# Designing a nanobody against PurS

The target is phosphoribosylformylglycinamidine synthase subunit PurS.

Target sequence: MGLEELKDFVVEVVLTNKEKARDPTGESIQRDLLAKKGYSMISNVRSGQYLKISLEAENSKKAEEIITDMCNELRIFNPVTQDLHILNVTEHS

Starting nanobody, numbered sequentially along the chain: QVQLVESGGGLVQAGGSLRLSCAASGSILPLSIVGWYRQAPGKQREVVATSDILGRTSYADSVKGRFTISRDNDKNTVDLQMNNLKPEDTADYYCRASPIRIGEPAEKYWGQGTQVTVSS

Here is the predicted structure of the unmutated complex.
């Protein structure tokens, strides 16, 4: 009935450039490494930034909301050019 | 080593007010979920109020509308304003902070507690 005890969570996220936005890291891997080494059948590489974040929250839904809002409000990613993907929310007991 | 130190507890008549303060010895509070907990004699410790890193607050139903948690990240403090106190609010009050960690396990810090007694 009231505020519940906080639990430990791990939230795993990936930040990627939107499909139409440039991805210089992925382009460099495809152009400067794979094409030069004979892997020309690899036509596209997309990269992203992985973050493993630990926090306390009331439940997994709140943990996800906090991390989503944090990422949007801080300059961790630009929602005009990037997507945020929540890969997993795990309660750590 | 980070320490949390509470102050402001004491004896107050029902209907009165107290302001608890929690000072941190390290600059951990800006990226911490912070909270106040209490433990009355013979009862389990319960969460009273929390504030997340975005400044959003949550309260136990028993204190909603009477208690206000606030933080001052520049002063490295978190306070609990307690108004319209009732005898049922009598307890030891504890400050807690849990910083968000990237690539590290969670850490939790507790203060030593400050006693609040509300007399009728």
């Amino acid at each position: 009935m009231g505020l519940e005890e906080l639990k430990d969570f791990v939230v795993e996220v990936v930040l990627t450039n939107k499909e139409k936005a440039r991805d210089p890291t992925g382009e460099s891997i495809q152009r400067d490494l794979l094409a030069k080494k004979g892997y020309s059948m690899i036509s596209n590489v997309r990269s992203g930034q992985y973050l493993k974040i630990s926090l306390e929250a009331e439940n997994s839904k709140k943990a996800e909301e906090i991390i989503t809002d944090m990422c949007n409000e801080l300059r961790i990613f630009n929602p005009v050019t990037q997507d945020l993907h929540i890969l997993n929310v795990t309660e750590h007991s | 080593q980070v320490q949390l130190v509470e102050s402001g507890g004491g004896l107050v008549q029902a209907g009165g007010s107290l302001r608890l303060s929690c000072a941190a010895s390290g600059s951990i509070l800006p990226l911490s979920i912070v909270g106040w907990y209490r433990q009355a004699p013979g009862k389990q410790r319960e969460v009273v109020a929390t504030s997340d890193i975005l400044g959003r607050t949550s309260y136990a139903d028993s204190v909603k509308g009477r208690f206000t948690i606030s933080r001052d990240n520049d002063k490295n403090t978190v306070d609990l304003q307690m108004n319209n106190l009732k005898p049922e609010d009598t307890a030891d009050y504890y400050c807690r902070a849990s910083p968000i960690r990237i690539g590290e396990p969670a850490e939790k810090y507790w203060g030593q507690g400050t006693q609040v007694t509300v007399s009728s």

All structures and binding effects described here are computed predictions, not measurements.

## 1. Positions 100 and 106

Predicted affinity decreases with p.Ile100Pro + p.Ala106Pro, both in CDR3. In the starting nanobody, Ile100 packs against the target's Leu55 and Met70, while Ala106 only grazes target Asp8 and Ser54. The candidate cannot be placed reliably. Proline restricts the backbone and might distort this loop, but the two effects cannot be separated.

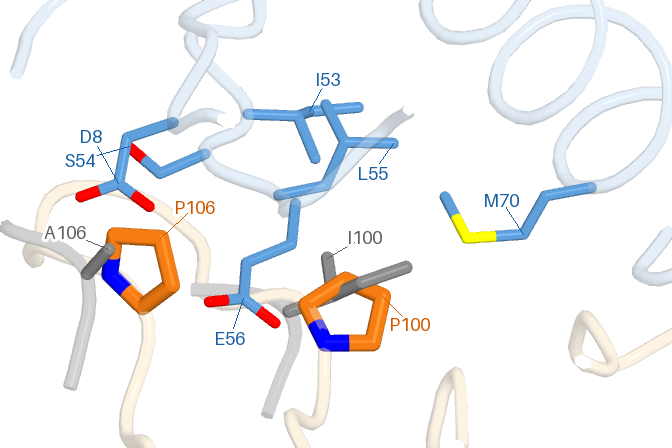
p.Ile100Pro + p.Ala106Pro near target Asp8, Ser54, Leu55 and Met70, with old side chains gray, new ones orange and target residues blue. Dashes in these pictures mark polar contacts in a single prediction; the text counts only contacts that most of the models share.

## 2. Position 54

The CDR2 mutation p.Leu54Phe is computed to be favorable. Leucine lies against Asp69 and Glu73 on a target helix; phenylalanine keeps both contacts and adds Met70. The larger ring probably covers more of the helix, and aromatic rings pair well with methionine. Binder Ile102 also gains packing with target Ile53. This candidate becomes the current lead.

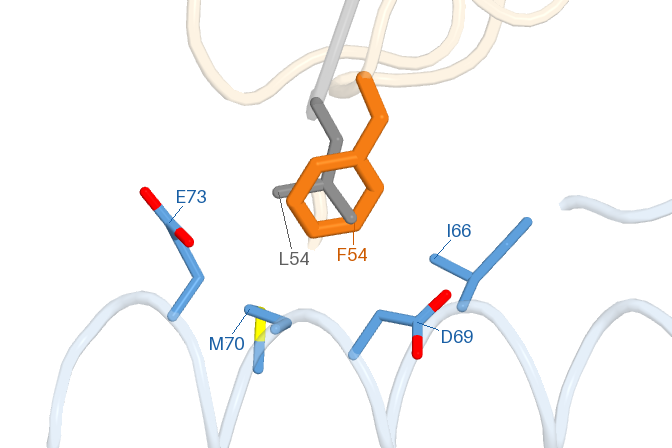
p.Leu54Phe beside target Asp69, Met70 and Glu73.

## 3. Positions 33 and 50

With p.Ile33Arg + p.Thr50Ile, in CDR1 and CDR2 respectively, predicted affinity decreases. Ile33 makes only marginal contacts, whereas arginine forms a salt bridge with target Glu58, hydrogen-bonds to the Glu56 backbone and packs against Ile66. Ile50 adds target Leu3 to threonine's Leu6 contact. Binder Ser98 gains a hydrogen bond to Glu56, though binder Ser58 loses Leu3. These mostly added contacts do not explain the result, and the pair is dropped.

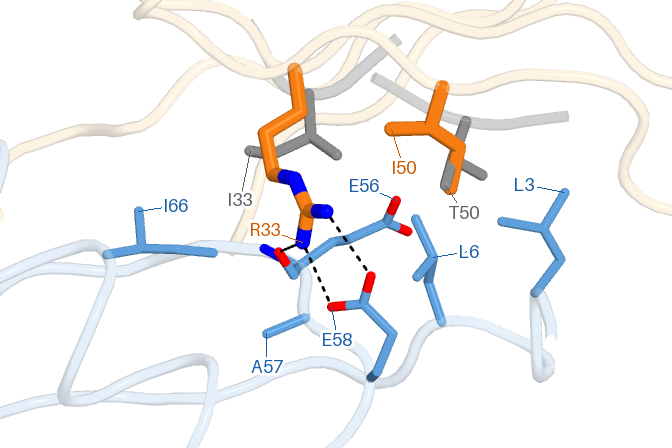
p.Ile33Arg + p.Thr50Ile among target Leu3, Leu6, Glu56, Glu58 and Ile66.

## 4. Position 56

In CDR2, p.Arg56Met is computed to be strongly unfavorable. The current lead's Arg56 forms a salt bridge with Asp69 on the target helix. Methionine is long but uncharged, and the modelled complex becomes uncertain, suggesting that the charge pair helps anchor CDR2. Arginine stays.

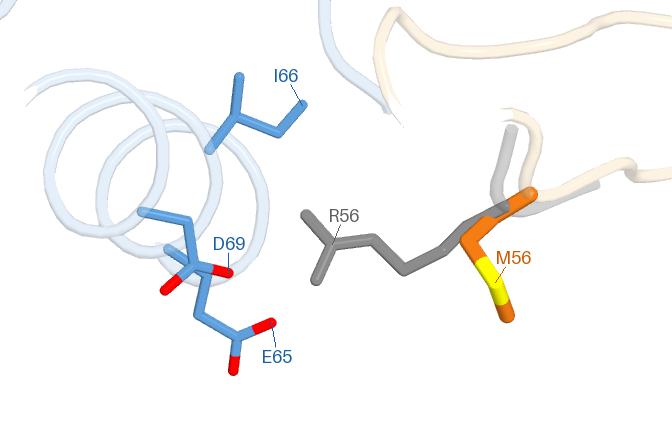
p.Arg56Met near target Glu65, Ile66 and Asp69.

## 5. Positions 53 and 106

Predicted affinity is essentially unchanged by p.Ile53Leu + p.Ala106Pro. In CDR2, Ile53 packs against target Met70, whereas leucine just brushes Ile66. Pro106 turns alanine's slight contact into packing with target Asp8, Ser54 and Leu55. Binder Ile33 and Ile100 also gain target Leu55 and Ile67, respectively. Gains and losses may cancel, and neither mutation is kept.

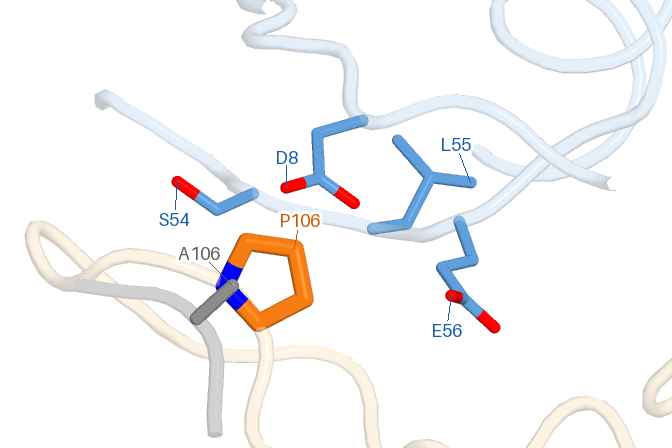
p.Ala106Pro facing target Asp8, Ser54 and Leu55.

## 6. Position 56

Introducing p.Arg56His decreases predicted affinity. Histidine is shorter than arginine and mostly neutral at physiological pH, so it is probably a poor substitute in the salt bridge with target Asp69. No dependable binding geometry emerges, and the current lead stands.

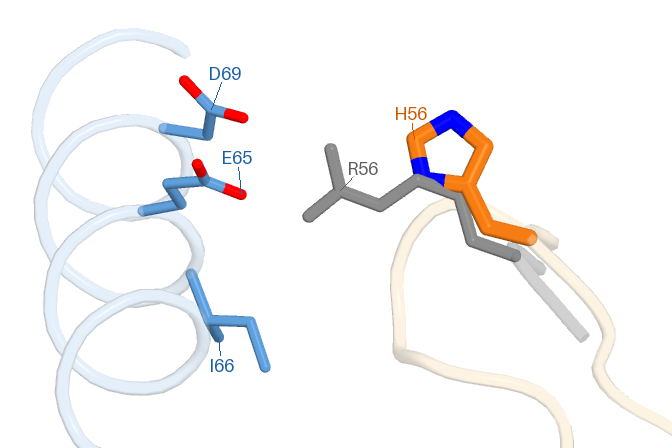
p.Arg56His near target Glu65, Ile66 and Asp69.

## 7. Position 100

Predicted affinity decreases sharply with p.Ile100Gln. The current lead's Ile100 rests on target Met70, a nonpolar contact that plausibly suits a hydrocarbon side chain better than a polar amide. The candidate's placement is too uncertain to assign new contacts, and isoleucine is retained.

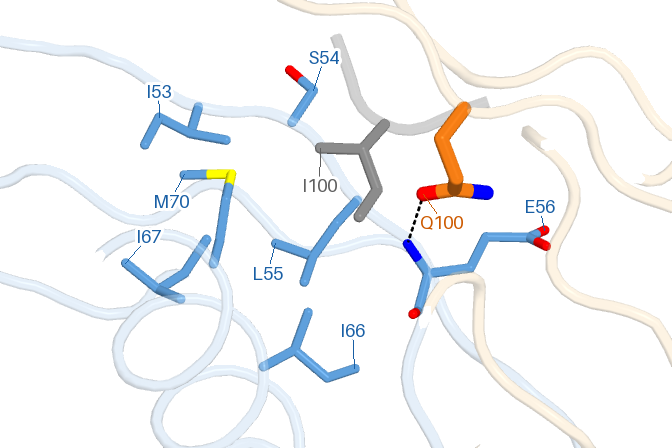
p.Ile100Gln near target Leu55, Ile66, Ile67 and Met70.

## 8. Positions 54 and 100

The pair p.Phe54Val + p.Ile100Pro is computed to be unfavorable. Both original residues pack against target Met70, and Phe54 also covers Asp69 and Glu73. Shortening both side chains may leave this helix poorly covered, but the model offers no trustworthy arrangement and neither mutation is isolated. Both are discarded.

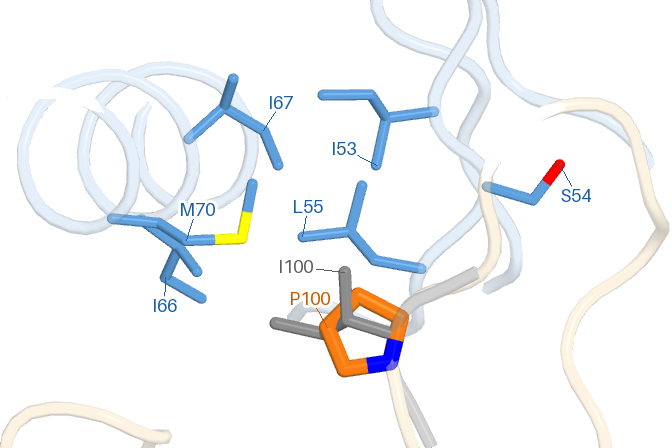
p.Ile100Pro near target Leu55, Ile66, Ile67 and Met70.

## 9. Positions 59 and 106

Predicted affinity increases with p.Tyr59Trp + p.Ala106Asn. In CDR2, tryptophan only skims target Leu3, as tyrosine does. Asn106 goes well beyond alanine's slight contact with Ser54: it hydrogen-bonds to target Asp8 and packs against Ser54 and Leu55. An amide suits an acidic partner, although the gain belongs to the pair. Both mutations enter the current lead.

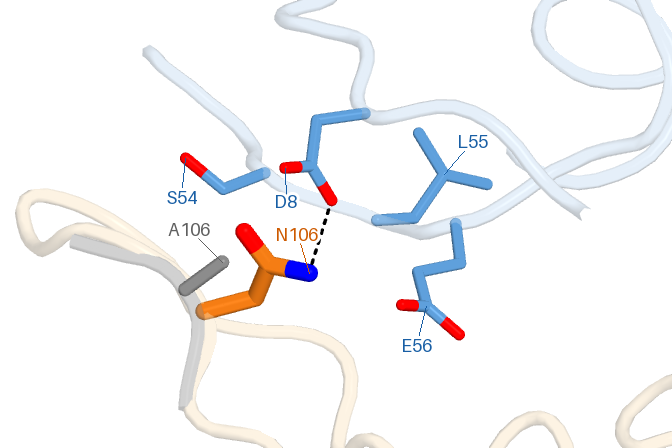
p.Ala106Asn facing target Asp8, Ser54 and Leu55.

## 10. Position 54

The reversion p.Phe54Leu brings a large decrease in predicted affinity. Leucine still meets target Asp69 and Glu73 but gives up Met70, and binder framework residue Val47 loses target Glu4. This mirrors candidate 2 and supports the inference that the ring's reach to Met70 matters. Phenylalanine stays.

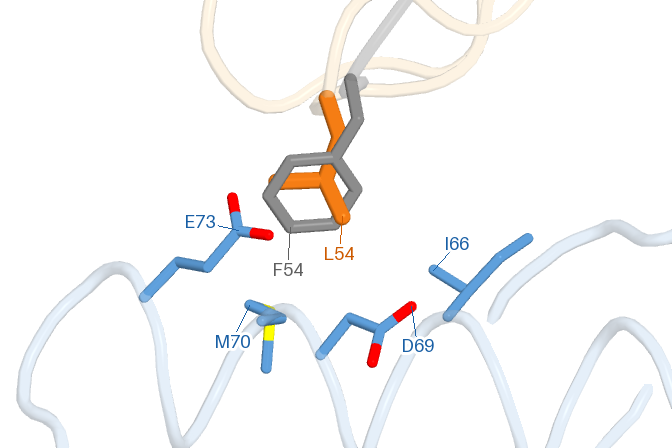
p.Phe54Leu beside target Asp69, Met70 and Glu73.

## 11. Position 98

In CDR3, p.Ser98Lys is computed to be highly unfavorable. Ser98 sits against Glu56 on a target strand. Lysine might seem a natural partner for glutamate, yet the candidate finds no convincing fit. Its long side chain may simply lack room, and it is not adopted.

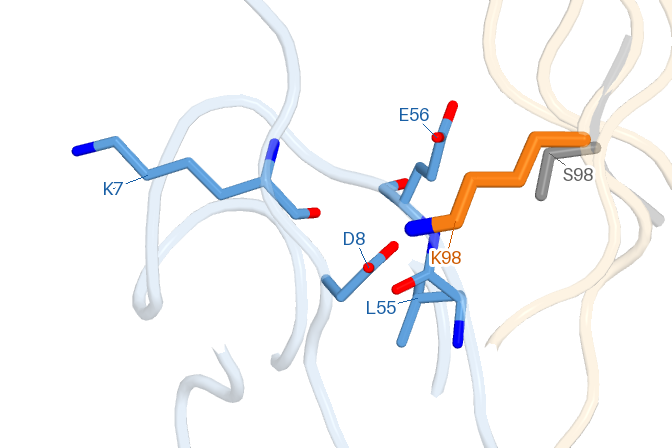
p.Ser98Lys, laid onto the earlier design's pose, near target Asp8, Leu55 and Glu56.

## 12. Position 98

With p.Ser98Asn, predicted affinity decreases. Asparagine packs against target Glu56 just as serine does, so the contacts do not account for the difference. Both replacements are larger than serine, which suggests a tight space. The current lead keeps Ser98.

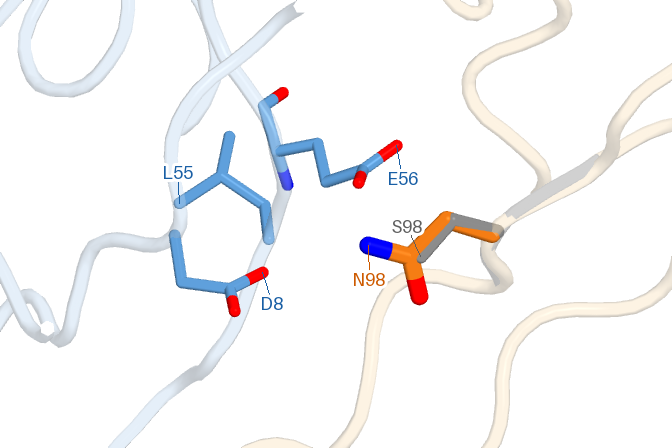
p.Ser98Asn near target Asp8, Leu55 and Glu56.

## 13. Positions 101 and 105

Combining p.Arg101Pro + p.Pro105Gln in CDR3 decreases predicted affinity steeply. The backbone of Arg101 hydrogen-bonds to that of target Ser54, which Pro105 touches only lightly. Proline lacks a backbone NH and could disrupt this pairing, while removing Pro105 could loosen the loop. With the complex poorly defined, either may be responsible, and neither is carried forward.

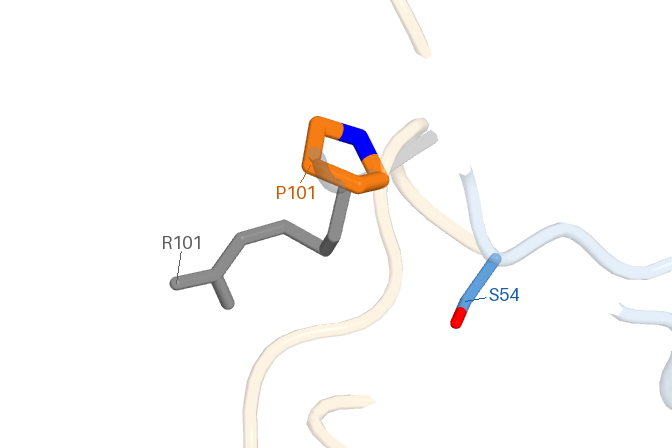
p.Arg101Pro beside target Ser54.

## 14. Positions 33 and 56

The computed effect of p.Ile33Lys + p.Arg56Phe is strongly unfavorable. Ile33 lies at the fringe of target Leu6, Glu56 and Ile66, and Arg56 supplies the salt bridge to Asp69, which phenylalanine cannot form. The new contacts cannot be established. The result fits the other Arg56 replacements, though Lys33 may contribute. The current lead is unchanged.

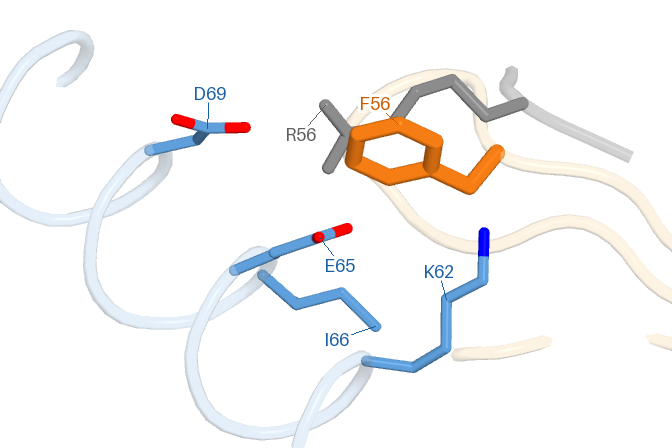
p.Arg56Phe, laid onto the earlier design's pose, near target Glu65, Ile66 and Asp69.

## 15. Positions 50 and 106

With p.Thr50Met + p.Asn106Ser, predicted affinity increases. Methionine extends threonine's packing on target Leu6 to include Leu3. Ser106 gives up asparagine's hydrogen bond to Asp8 and retains only faint contacts. Elsewhere, binder Trp59 gains a backbone hydrogen bond with Leu3 and Ile33 packs against target Glu56, while Val47 loses Glu4.

A closer hold on the target's N-terminal loop may explain the gain. However, Ile50 also reaches both leucines in the unfavorable candidate 3, so those contacts guarantee nothing. Both mutations join the current lead.

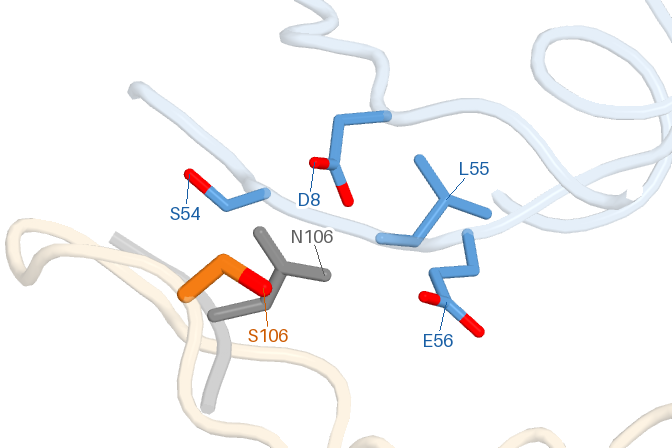
p.Asn106Ser facing target Asp8, Ser54 and Leu55.

## 16. Positions 59 and 96

The pair p.Trp59Val + p.Arg96Lys is computed to be favorable. Val59 preserves the backbone hydrogen bond with target Leu3, which needs no large side chain. In CDR3, Lys96 preserves arginine's salt bridge with target Glu56. Binder Ser58 loses its packing against Leu3, and the contacts leave the improvement unexplained. This candidate becomes the current lead.

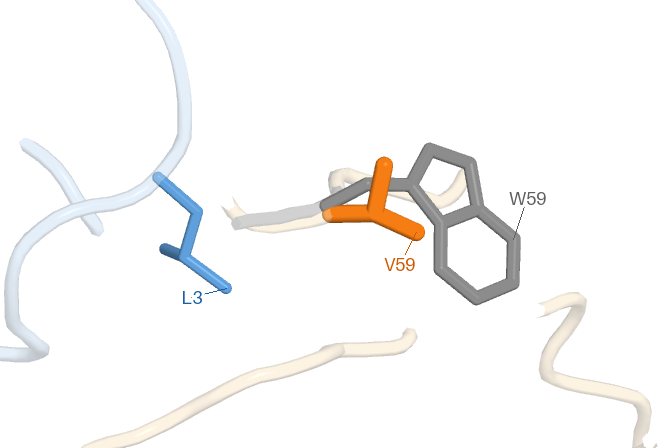
p.Trp59Val beside target Leu3.

## What the target wants from a binder

Candidate 16 is the best design overall, carrying p.Thr50Met + p.Leu54Phe + p.Tyr59Val + p.Arg96Lys + p.Ala106Ser relative to the start. Its predicted affinity is much higher, and its modelled interface is moderately confident.

Final sequence: QVQLVESGGGLVQAGGSLRLSCAASGSILPLSIVGWYRQAPGKQREVVAMSDIFGRTSVADSVKGRFTISRDNDKNTVDLQMNNLKPEDTADYYCKASPIRIGEPSEKYWGQGTQVTVSS

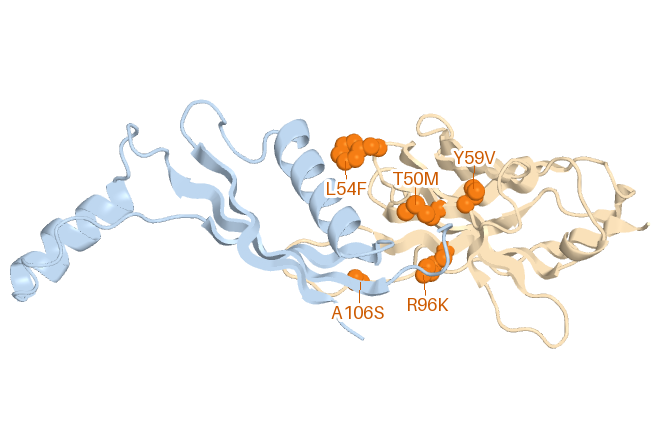
The final complex, with the target pale blue, the binder pale orange and side chains that differ from the start as orange spheres.

On the target helix, the predictions favor nonpolar coverage of Met70 by binder Ile53, Phe54 and Ile100, together with Arg56 opposite Asp69. Single mutations support the aromatic ring at 54, the nonpolar side chain at 100 and the arginine at 56.

Along the target strand, the favored design uses the backbones of binder Arg101, Gly103 and Glu104 to hydrogen-bond with target Lys52 and Ser54. Binder Lys96 and Lys108 offer positive charge to target Glu56, and Lys108 also pairs with Asp8. Binder position 98 appears to need a small residue.

At the target's N-terminal loop, the favored design packs binder Val47 and Met50 against Leu3 and holds the backbone through Val59 and Asp61. The preferences at 50, 59, 96 and 106 rest on paired mutations and are less certain.

The predictions argue against removing the charge at binder position 56, shrinking Phe54, making position 100 polar or enlarging Ser98. Proline at 100 or 101 and positive charge at 33 also warrant caution, although each appears only alongside another mutation.